# Shaping a helical minibinder against AglJ

The starting design is a 78-residue minibinder whose three helices lie across a helical, largely hydrophobic face of the archaeal glycosyltransferase AglJ.

Target sequence: MPNDRLLLLPTLNEEAALKALAPEIPPGYDVLVVDGGSTDGTRQVAESLGYQFIRQKFGKGKGCGVRTGMEWFLASDYRLLAMIDADYTNDPRELEGMITALGNGCDIVMGSRDKSLQIKHLGRFSLFINLSTSALTSLAYGQDLPDIQTGYWAFSRKAVETLYPHLKASGFEIEYDTVYNSWREGLRIGYRPVTFRSRLGESKFTVYLRFKQIYYGLTYVYVSLALMLKQRLNGGRKKVK

Starting binder: MSEDEKEKKKLEKVLEEFLKEMDEEFSEYYDPEDVEKAKELFREIFELLLEVEFNPDFDEESLEEIEKELKEAVEEFR

Computed backbone of the complex, before any changes:
Amino acid sequence: MPNDRLLLLPTLNEEAALKALAPEIPPGYDVLVVDGGSTDGTRQVAESLGYQFIRQKFGKGKGCGVRTGMEWFLASDYRLLAMIDADYTNDPRELEGMITALGNGCDIVMGSRDKSLQIKHLGRFSLFINLSTSALTSLAYGQDLPDIQTGYWAFSRKAVETLYPHLKASGFEIEYDTVYNSWREGLRIGYRPVTFRSRLGESKFTVYLRFKQIYYGLTYVYVSLALMLKQRLNGGRKKVK
Amino acid sequence: MSEDEKEKKKLEKVLEEFLKEMDEEFSEYYDPEDVEKAKELFREIFELLLEVEFNPDFDEESLEEIEKELKEAVEEFR
């Protein structure tokens, strides 16, 4: 019997992480790797593992990979879509908890990454940025959104059908685009605590200058604050279900 | 100047760039008092960032305290 669950891995140069993730993925999932233009052995590893491998559409950036994966999912018969980062930081053994939370009346579940593990693996600066952006977004939408920057998601098929036509983000803002459109369309967002691990394949982290990391973090705060300002001037209006 | 002081100075330039951007993009369309409140909130978040990043005695109790301060600052904007 074919599996009815799809696990989406938006991927760029994650050869080592993909190998390490493979034995941890529970039964019942087919895997779709959406490639952002890898130049390492990512394609070869994905194919040797028997995963579907496609090149992302729409341009460069994680958002284009996510939207490509959603488009592919909608052209299939899978019942639900899970997504994790392909860098080993998410533990796919927690997928069952995500799916259980999805089945408890949520259209979407996001994995709220453990704060102490974020400090341990990303540092206190990254945690503070995540706390700041999550607090601002929670205020703007009038609901608790404890980790808006998580890459760990589960979607019902209906949620993907509802979201996909509205998603426009090319880069990191895909998480904001998803939460905004979920709120706007009246989708029920839940959350579940998840673990968080040190990434494999550290070369991409080590090429970023400290200043660039801080600048991007402040940009995220700025975008969240601009959203909050917009909501304040609209009288705090919330999307009707 | 220490490396921390050099980093703080660079971050202060980035803060001023964002505050200027808020003036240029928002003042034409929004009430000046709301834009000033948003700039004050951004500055408060920035000051908490400096404490988080550069406090040599940072621990889990410090994180809880800063998270509380952050939530209070965000709620005051409401």

Binder helix 1 follows the target from F211 to L229. Helix 2 runs down the middle, touching target F128 and V221, while helix 3 covers the stretch from K115 to L139.

Every structure and binding effect described here is computed, not measured. Each step tests one or two swaps against the reference, meaning the best design so far.

## Step 1: E21K

Problem: What does reversing a charge on helix 1 do?

Solution: E21K is expected to enhance affinity and enters the reference. Glutamate and lysine both rest against target Y222, so the contacts do not explain the gain.

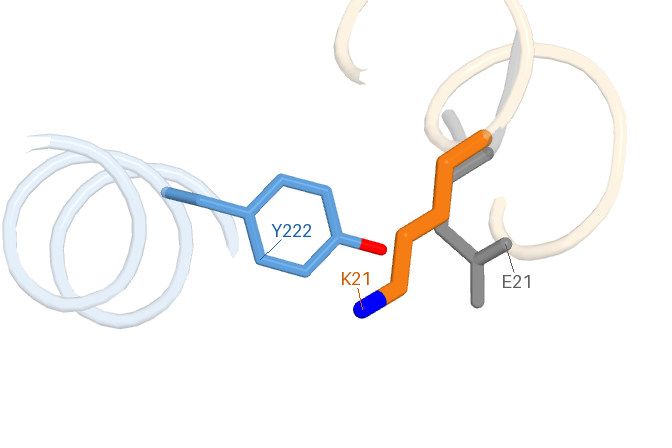
E21K beside target Y222, with the old side chain gray, the new one orange and the target residue blue. Throughout, dashed lines are the polar contacts of just the one model drawn; only those that persist from model to model count as bonds in the text.

## Step 2: F54M+E67M

Problem: How do methionines fare on helices 2 and 3?

Solution: F54M+E67M is a poorer predicted binder and is dropped. Position 54 has little contact before or after. M67 keeps target L131 and adds F128, but gives up the salt bridge to K115. That trade may be costly, though either swap could be responsible.

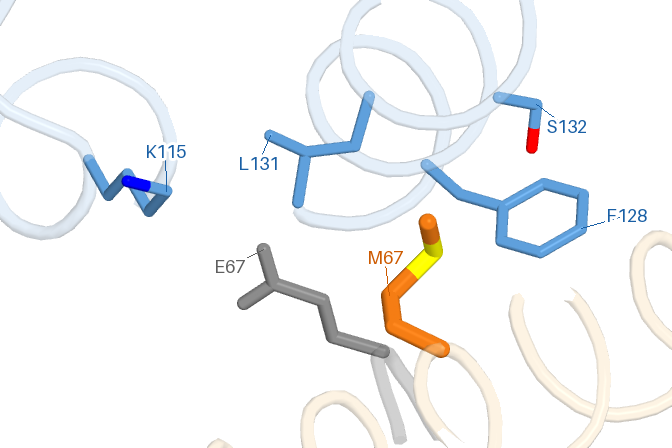
E67M with target K115, F128, L131 and S132.

## Step 3: K10M

Problem: Does the charge at binder position 10 matter?

Solution: K10M is predicted to be tolerated, with no real gain, so the reference keeps lysine. Both side chains reach from helix 1 to target F211, suggesting that a flexible carbon chain is enough.

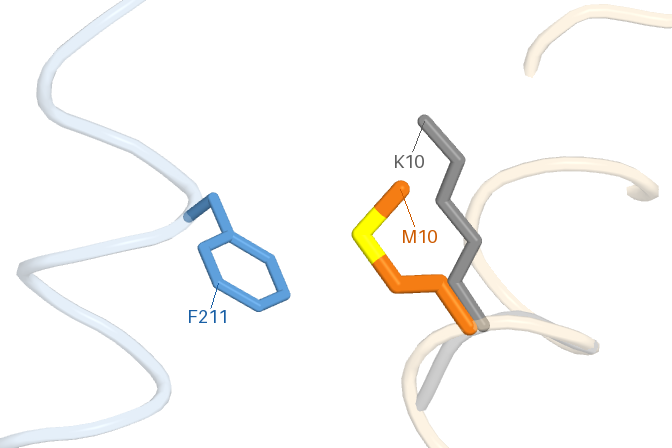
K10M beside target F211.

## Step 4: F58Y

Problem: What happens when a ring in the binder's second loop gains a hydroxyl?

Solution: F58Y is inferior by the score, and phenylalanine stays. F58 lies against target R124, whereas the more polar tyrosine only grazes it. Binder L63 picks up contact with that arginine, but binder E53 loses a backbone hydrogen bond to it.

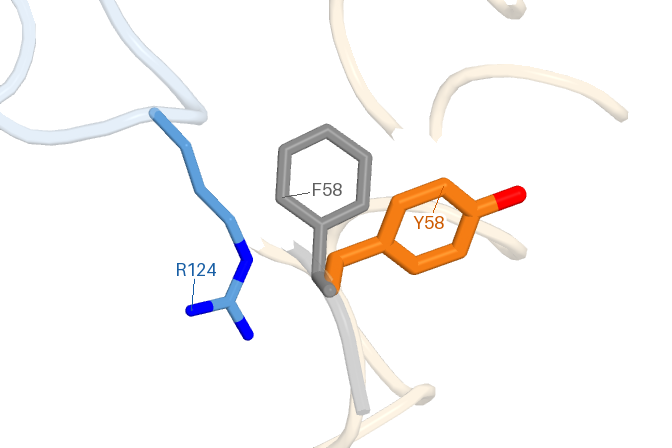
F58Y beside target R124.

## Step 5: V52Y+E67W

Problem: How do large aromatics suit helices 2 and 3?

Solution: V52Y+E67W is predicted to be severely damaging and is discarded. In the reference, V52 nestles against target R124 and F128, and E67 pairs with target K115. The variant cannot be placed reliably, so crowding is only a guess.

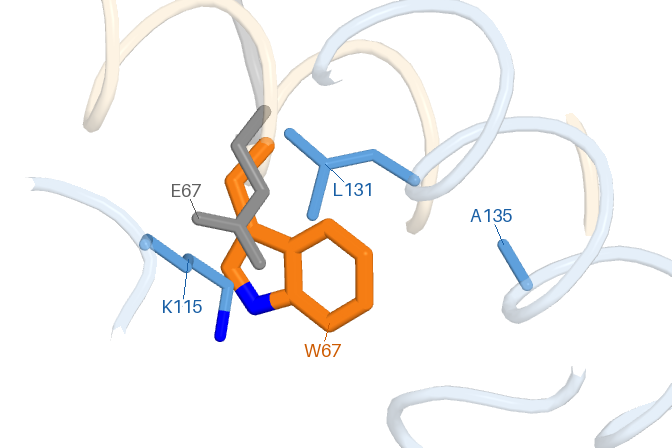
E67W with target K115, L131 and A135.

## Step 6: F42R+L70W

Problem: Can arginine and tryptophan stand in for two hydrophobic interface residues?

Solution: F42R+L70W is expected to reduce affinity sharply, and the reference stands. Binder F42 normally meets target L218, V221 and L225, while L70 meets L131 and S132. No dependable arrangement emerges for the variant. Buried charge, excess bulk or both may be to blame.

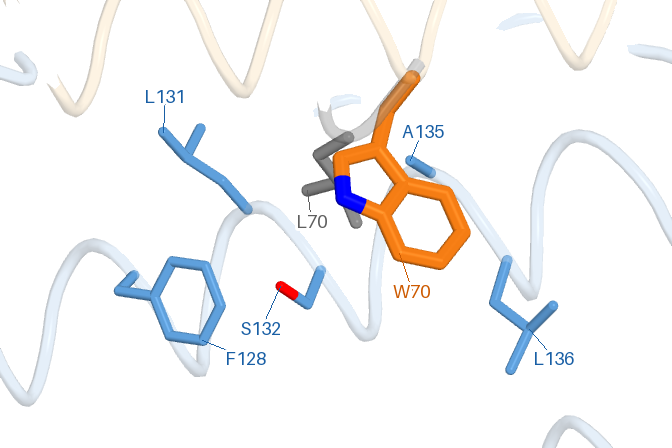
L70W among target F128, L131, S132, A135 and L136.

## Step 7: L63M

Problem: What comes of an unbranched side chain early in helix 3?

Solution: L63M gives a far better predicted binder, which becomes the reference. Leucine touches target I119 and L127. Methionine keeps both and also reaches R124 and L131, probably because its longer, more flexible chain can follow this surface.

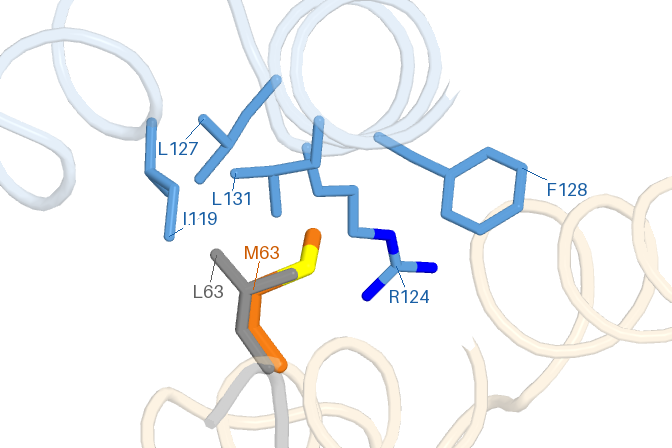
L63M among target I119, R124, L127, F128 and L131.

## Step 8: F58Y

Problem: How does the loop tyrosine behave with M63 present?

Solution: F58Y is now far inferior by the score and is left out. The ring again loses most of its contact with target R124, and binder N55 loses its backbone hydrogen bond there. A new contact between M63 and target F128 apparently cannot compensate.

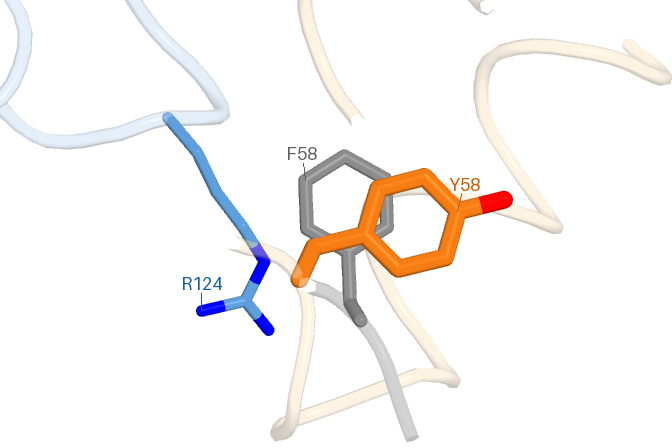
F58Y next to target R124.

## Step 9: L70T

Problem: Does a smaller, more polar residue suit the middle of helix 3?

Solution: L70T is expected to reduce affinity greatly, so leucine remains. Threonine keeps target S132 but loses L131, although binder L49 gains target I214. Its shorter reach and weaker preference for helices are plausible causes.

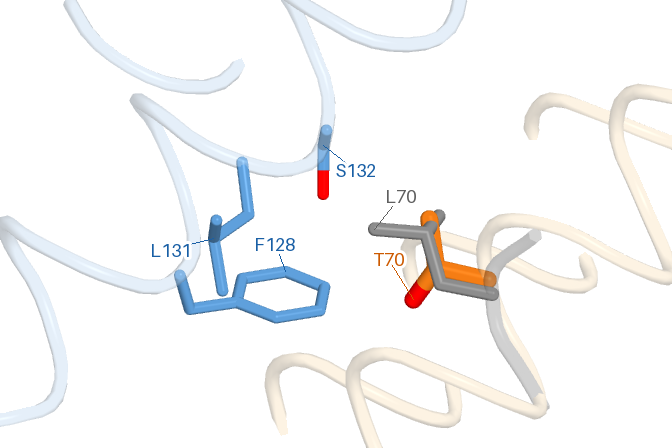
L70T with target F128, L131 and S132.

## Step 10: L49Y

Problem: What if helix 2 offers a ring to the target's phenylalanines?

Solution: L49Y makes a much poorer predicted binder and is rejected. Tyrosine still meets target F125 and F128 but exchanges L218 for I214, and binder F42 loses L218 too. A bulky ring with a polar tip may unsettle this hydrophobic center.

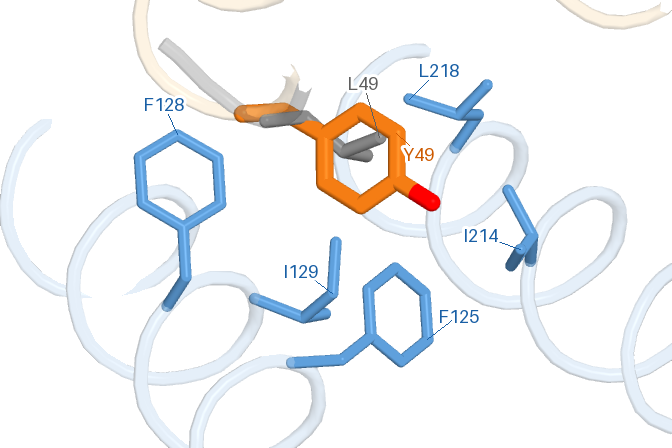
L49Y among target F125, F128, I129, I214 and L218.

## Step 11: F77R

Problem: How does a positive charge fare at the end of helix 3?

Solution: F77R is predicted to be damaging and is not kept. The backbone hydrogen bond to target R232 survives, but packing against M228 disappears. New contacts elsewhere, with target F211 and I214, seem not to make up for it.

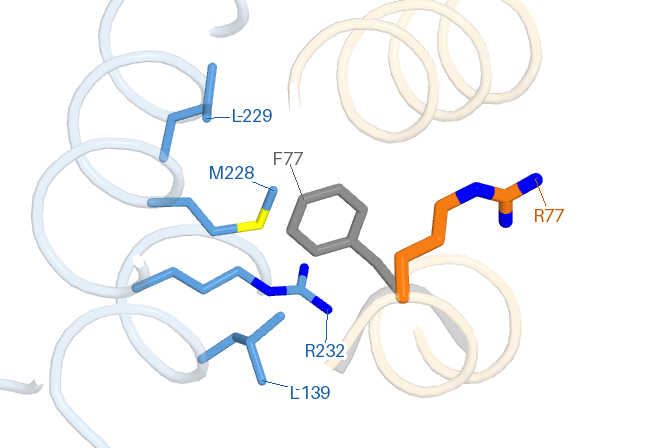
F77R with target L139, M228, L229 and R232.

## Step 12: L41M+I45L

Problem: Are similar hydrophobic residues interchangeable on helix 2?

Solution: By the score, L41M+I45L is far inferior, leaving the reference unchanged. M41 retains target L225, but L45 only brushes F128 and V221, where isoleucine sits firmly. Binder M63 also loses target I119. Shape at position 45 may matter, though neither swap is tested alone.

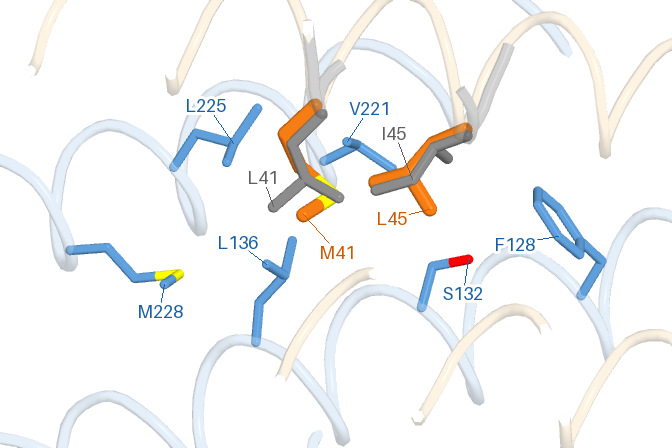
L41M+I45L with target F128, S132, L136, V221, L225 and M228.

## Step 13: F42Y+E67M

Problem: What follows from adding a hydroxyl on helix 2 and removing a charge on helix 3?

Solution: F42Y+E67M is expected to reduce affinity substantially and is set aside. Y42 replaces packing against target L218 with a hydrogen bond to its backbone. M67 forfeits the salt bridge to target K115, and binder M63 and L70 both shed hydrophobic contacts. Both variants containing E67M fare poorly, but neither isolates it.

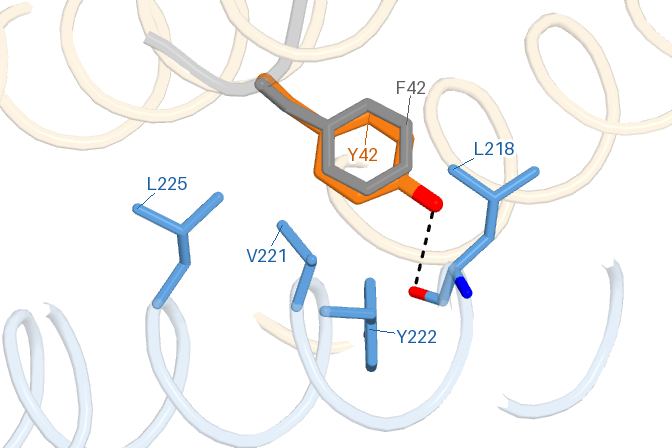
F42Y among target L218, V221, Y222 and L225.

## Step 14: L70S

Problem: Can serine serve opposite target S132?

Solution: L70S is predicted to be highly damaging, and leucine is retained. The variant has no trustworthy placement from which to read contacts. Together with L70T, it suggests that this site needs enough hydrophobic length to reach target L131.

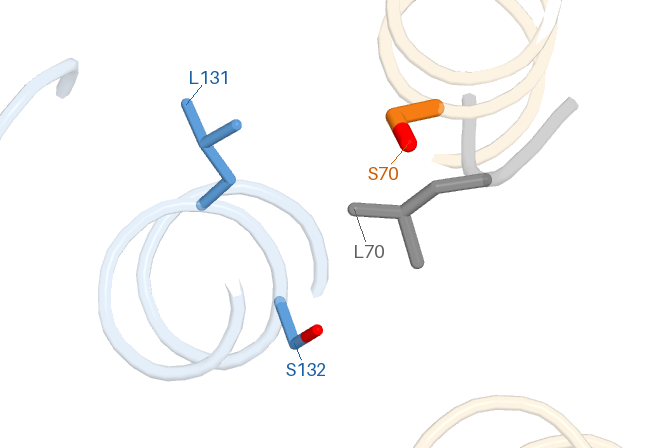
L70S laid onto the earlier design's pose, with target L131 and S132.

## Step 15: E7L+M22F

Problem: What does more hydrophobic surface on helix 1 do?

Solution: E7L+M22F is superior by the score and becomes the reference. E7 hardly reaches the target, whereas L7 lies against R210 and F211. F22 extends methionine's contact with target Y222 to L225, A226 and L229 and adds a backbone hydrogen bond to Y222.

Binder D4 and E25 gain salt bridges to target R210 and K230, respectively, while binder F26, Y30 and A38 give up some packing. Broader coverage probably helps, but the credit cannot be divided between the swaps.

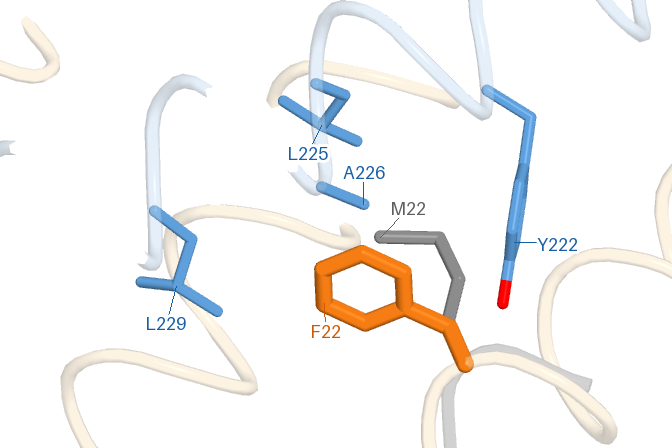
M22F among target Y222, L225, A226 and L229.

## Step 16: K21E

Problem: What if binder position 21 returns to glutamate?

Solution: K21E leaves predicted affinity about the same, so lysine stays. Glutamate only skims target Y222, while binder F42 regains target L218. Lysine's earlier advantage may depend on the surrounding sequence.

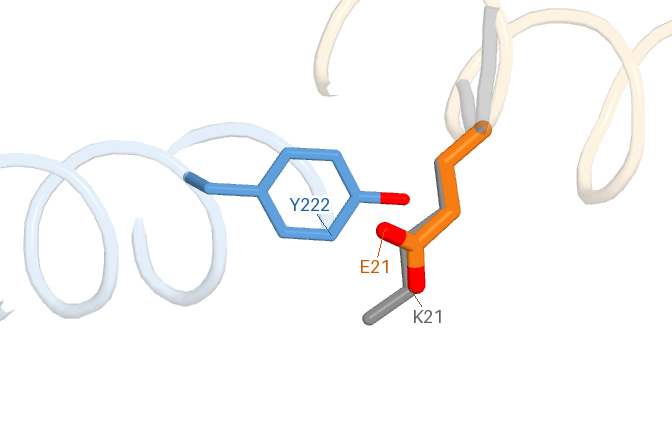
K21E beside target Y222.

## Step 17: D4F

Problem: Does an aromatic residue suit the start of helix 1?

Solution: D4F yields a poorer predicted binder and is dropped. Aspartate forms a salt bridge with target R210, while phenylalanine finds no lasting partner, and binder L7 loses R210 as well. Charge pairing appears more useful than bulk at this edge.

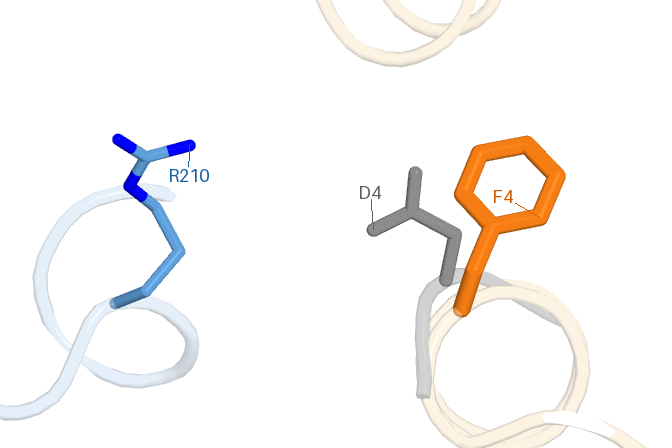
D4F with target R210.

## Step 18: K21V+V74W

Problem: How do a smaller residue on helix 1 and a larger one on helix 3 combine?

Solution: K21V+V74W is predicted to be very damaging and is not adopted. V21 scarcely reaches target Y222, and W74 keeps A135 but loses L139. Binder F18 and E53 also lose packing against target T219 and R210. Since position 21 has just tolerated a similar loss of contact, tryptophan is the likelier cause, though this is unproven.

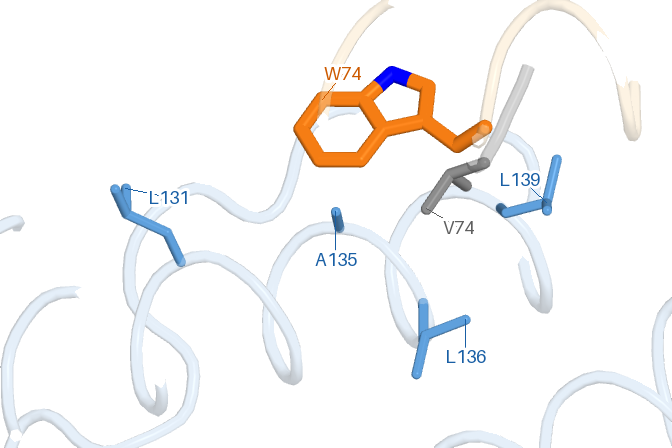
V74W with target L131, A135, L136 and L139.

## The final design

The best design comes from step 15 and carries E7L+E21K+M22F+L63M. It is a far better predicted binder than the starting design, and its interface is modelled with confidence.

Final binder: MSEDEKLKKKLEKVLEEFLKKFDEEFSEYYDPEDVEKAKELFREIFELLLEVEFNPDFDEESMEEIEKELKEAVEEFR

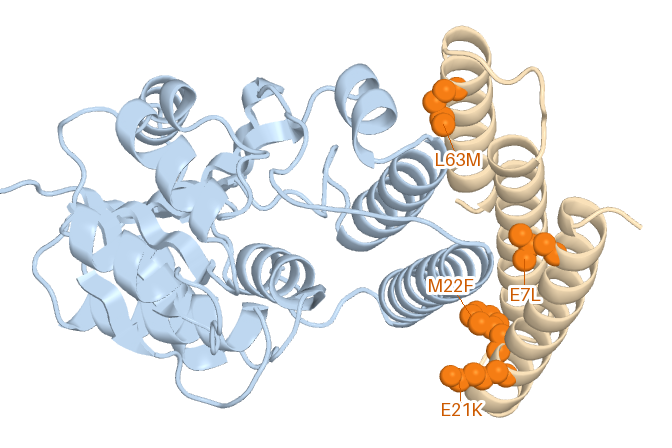
The final complex, with the target pale blue, the binder pale orange and side chains changed from the start as orange spheres.

## What AglJ wants from a binder

The predictions favor a closely fitted hydrophobic center, with binder F42, I45 and L49 covering target F125, F128, L218 and V221. On helix 3, they favor flexible methionine at 63, the clearest single gain, along with leucine at 70 and phenylalanine at 77. The loop prefers phenylalanine at 58 against target R124, and helix 1 benefits from L7 and F22 taken together.

At the rim, the predictions support acidic residues at binder position 4 and, less certainly, 67, facing target R210 and K115. Positions 10 and 21 allow some latitude.

They argue against tyrosine at 49 or 58, small polar residues at 70 and arginine at 77. Paired swaps also suggest caution with polar groups at 42, reshaping 41 and 45, and large aromatics at 52, 67, 70 or 74.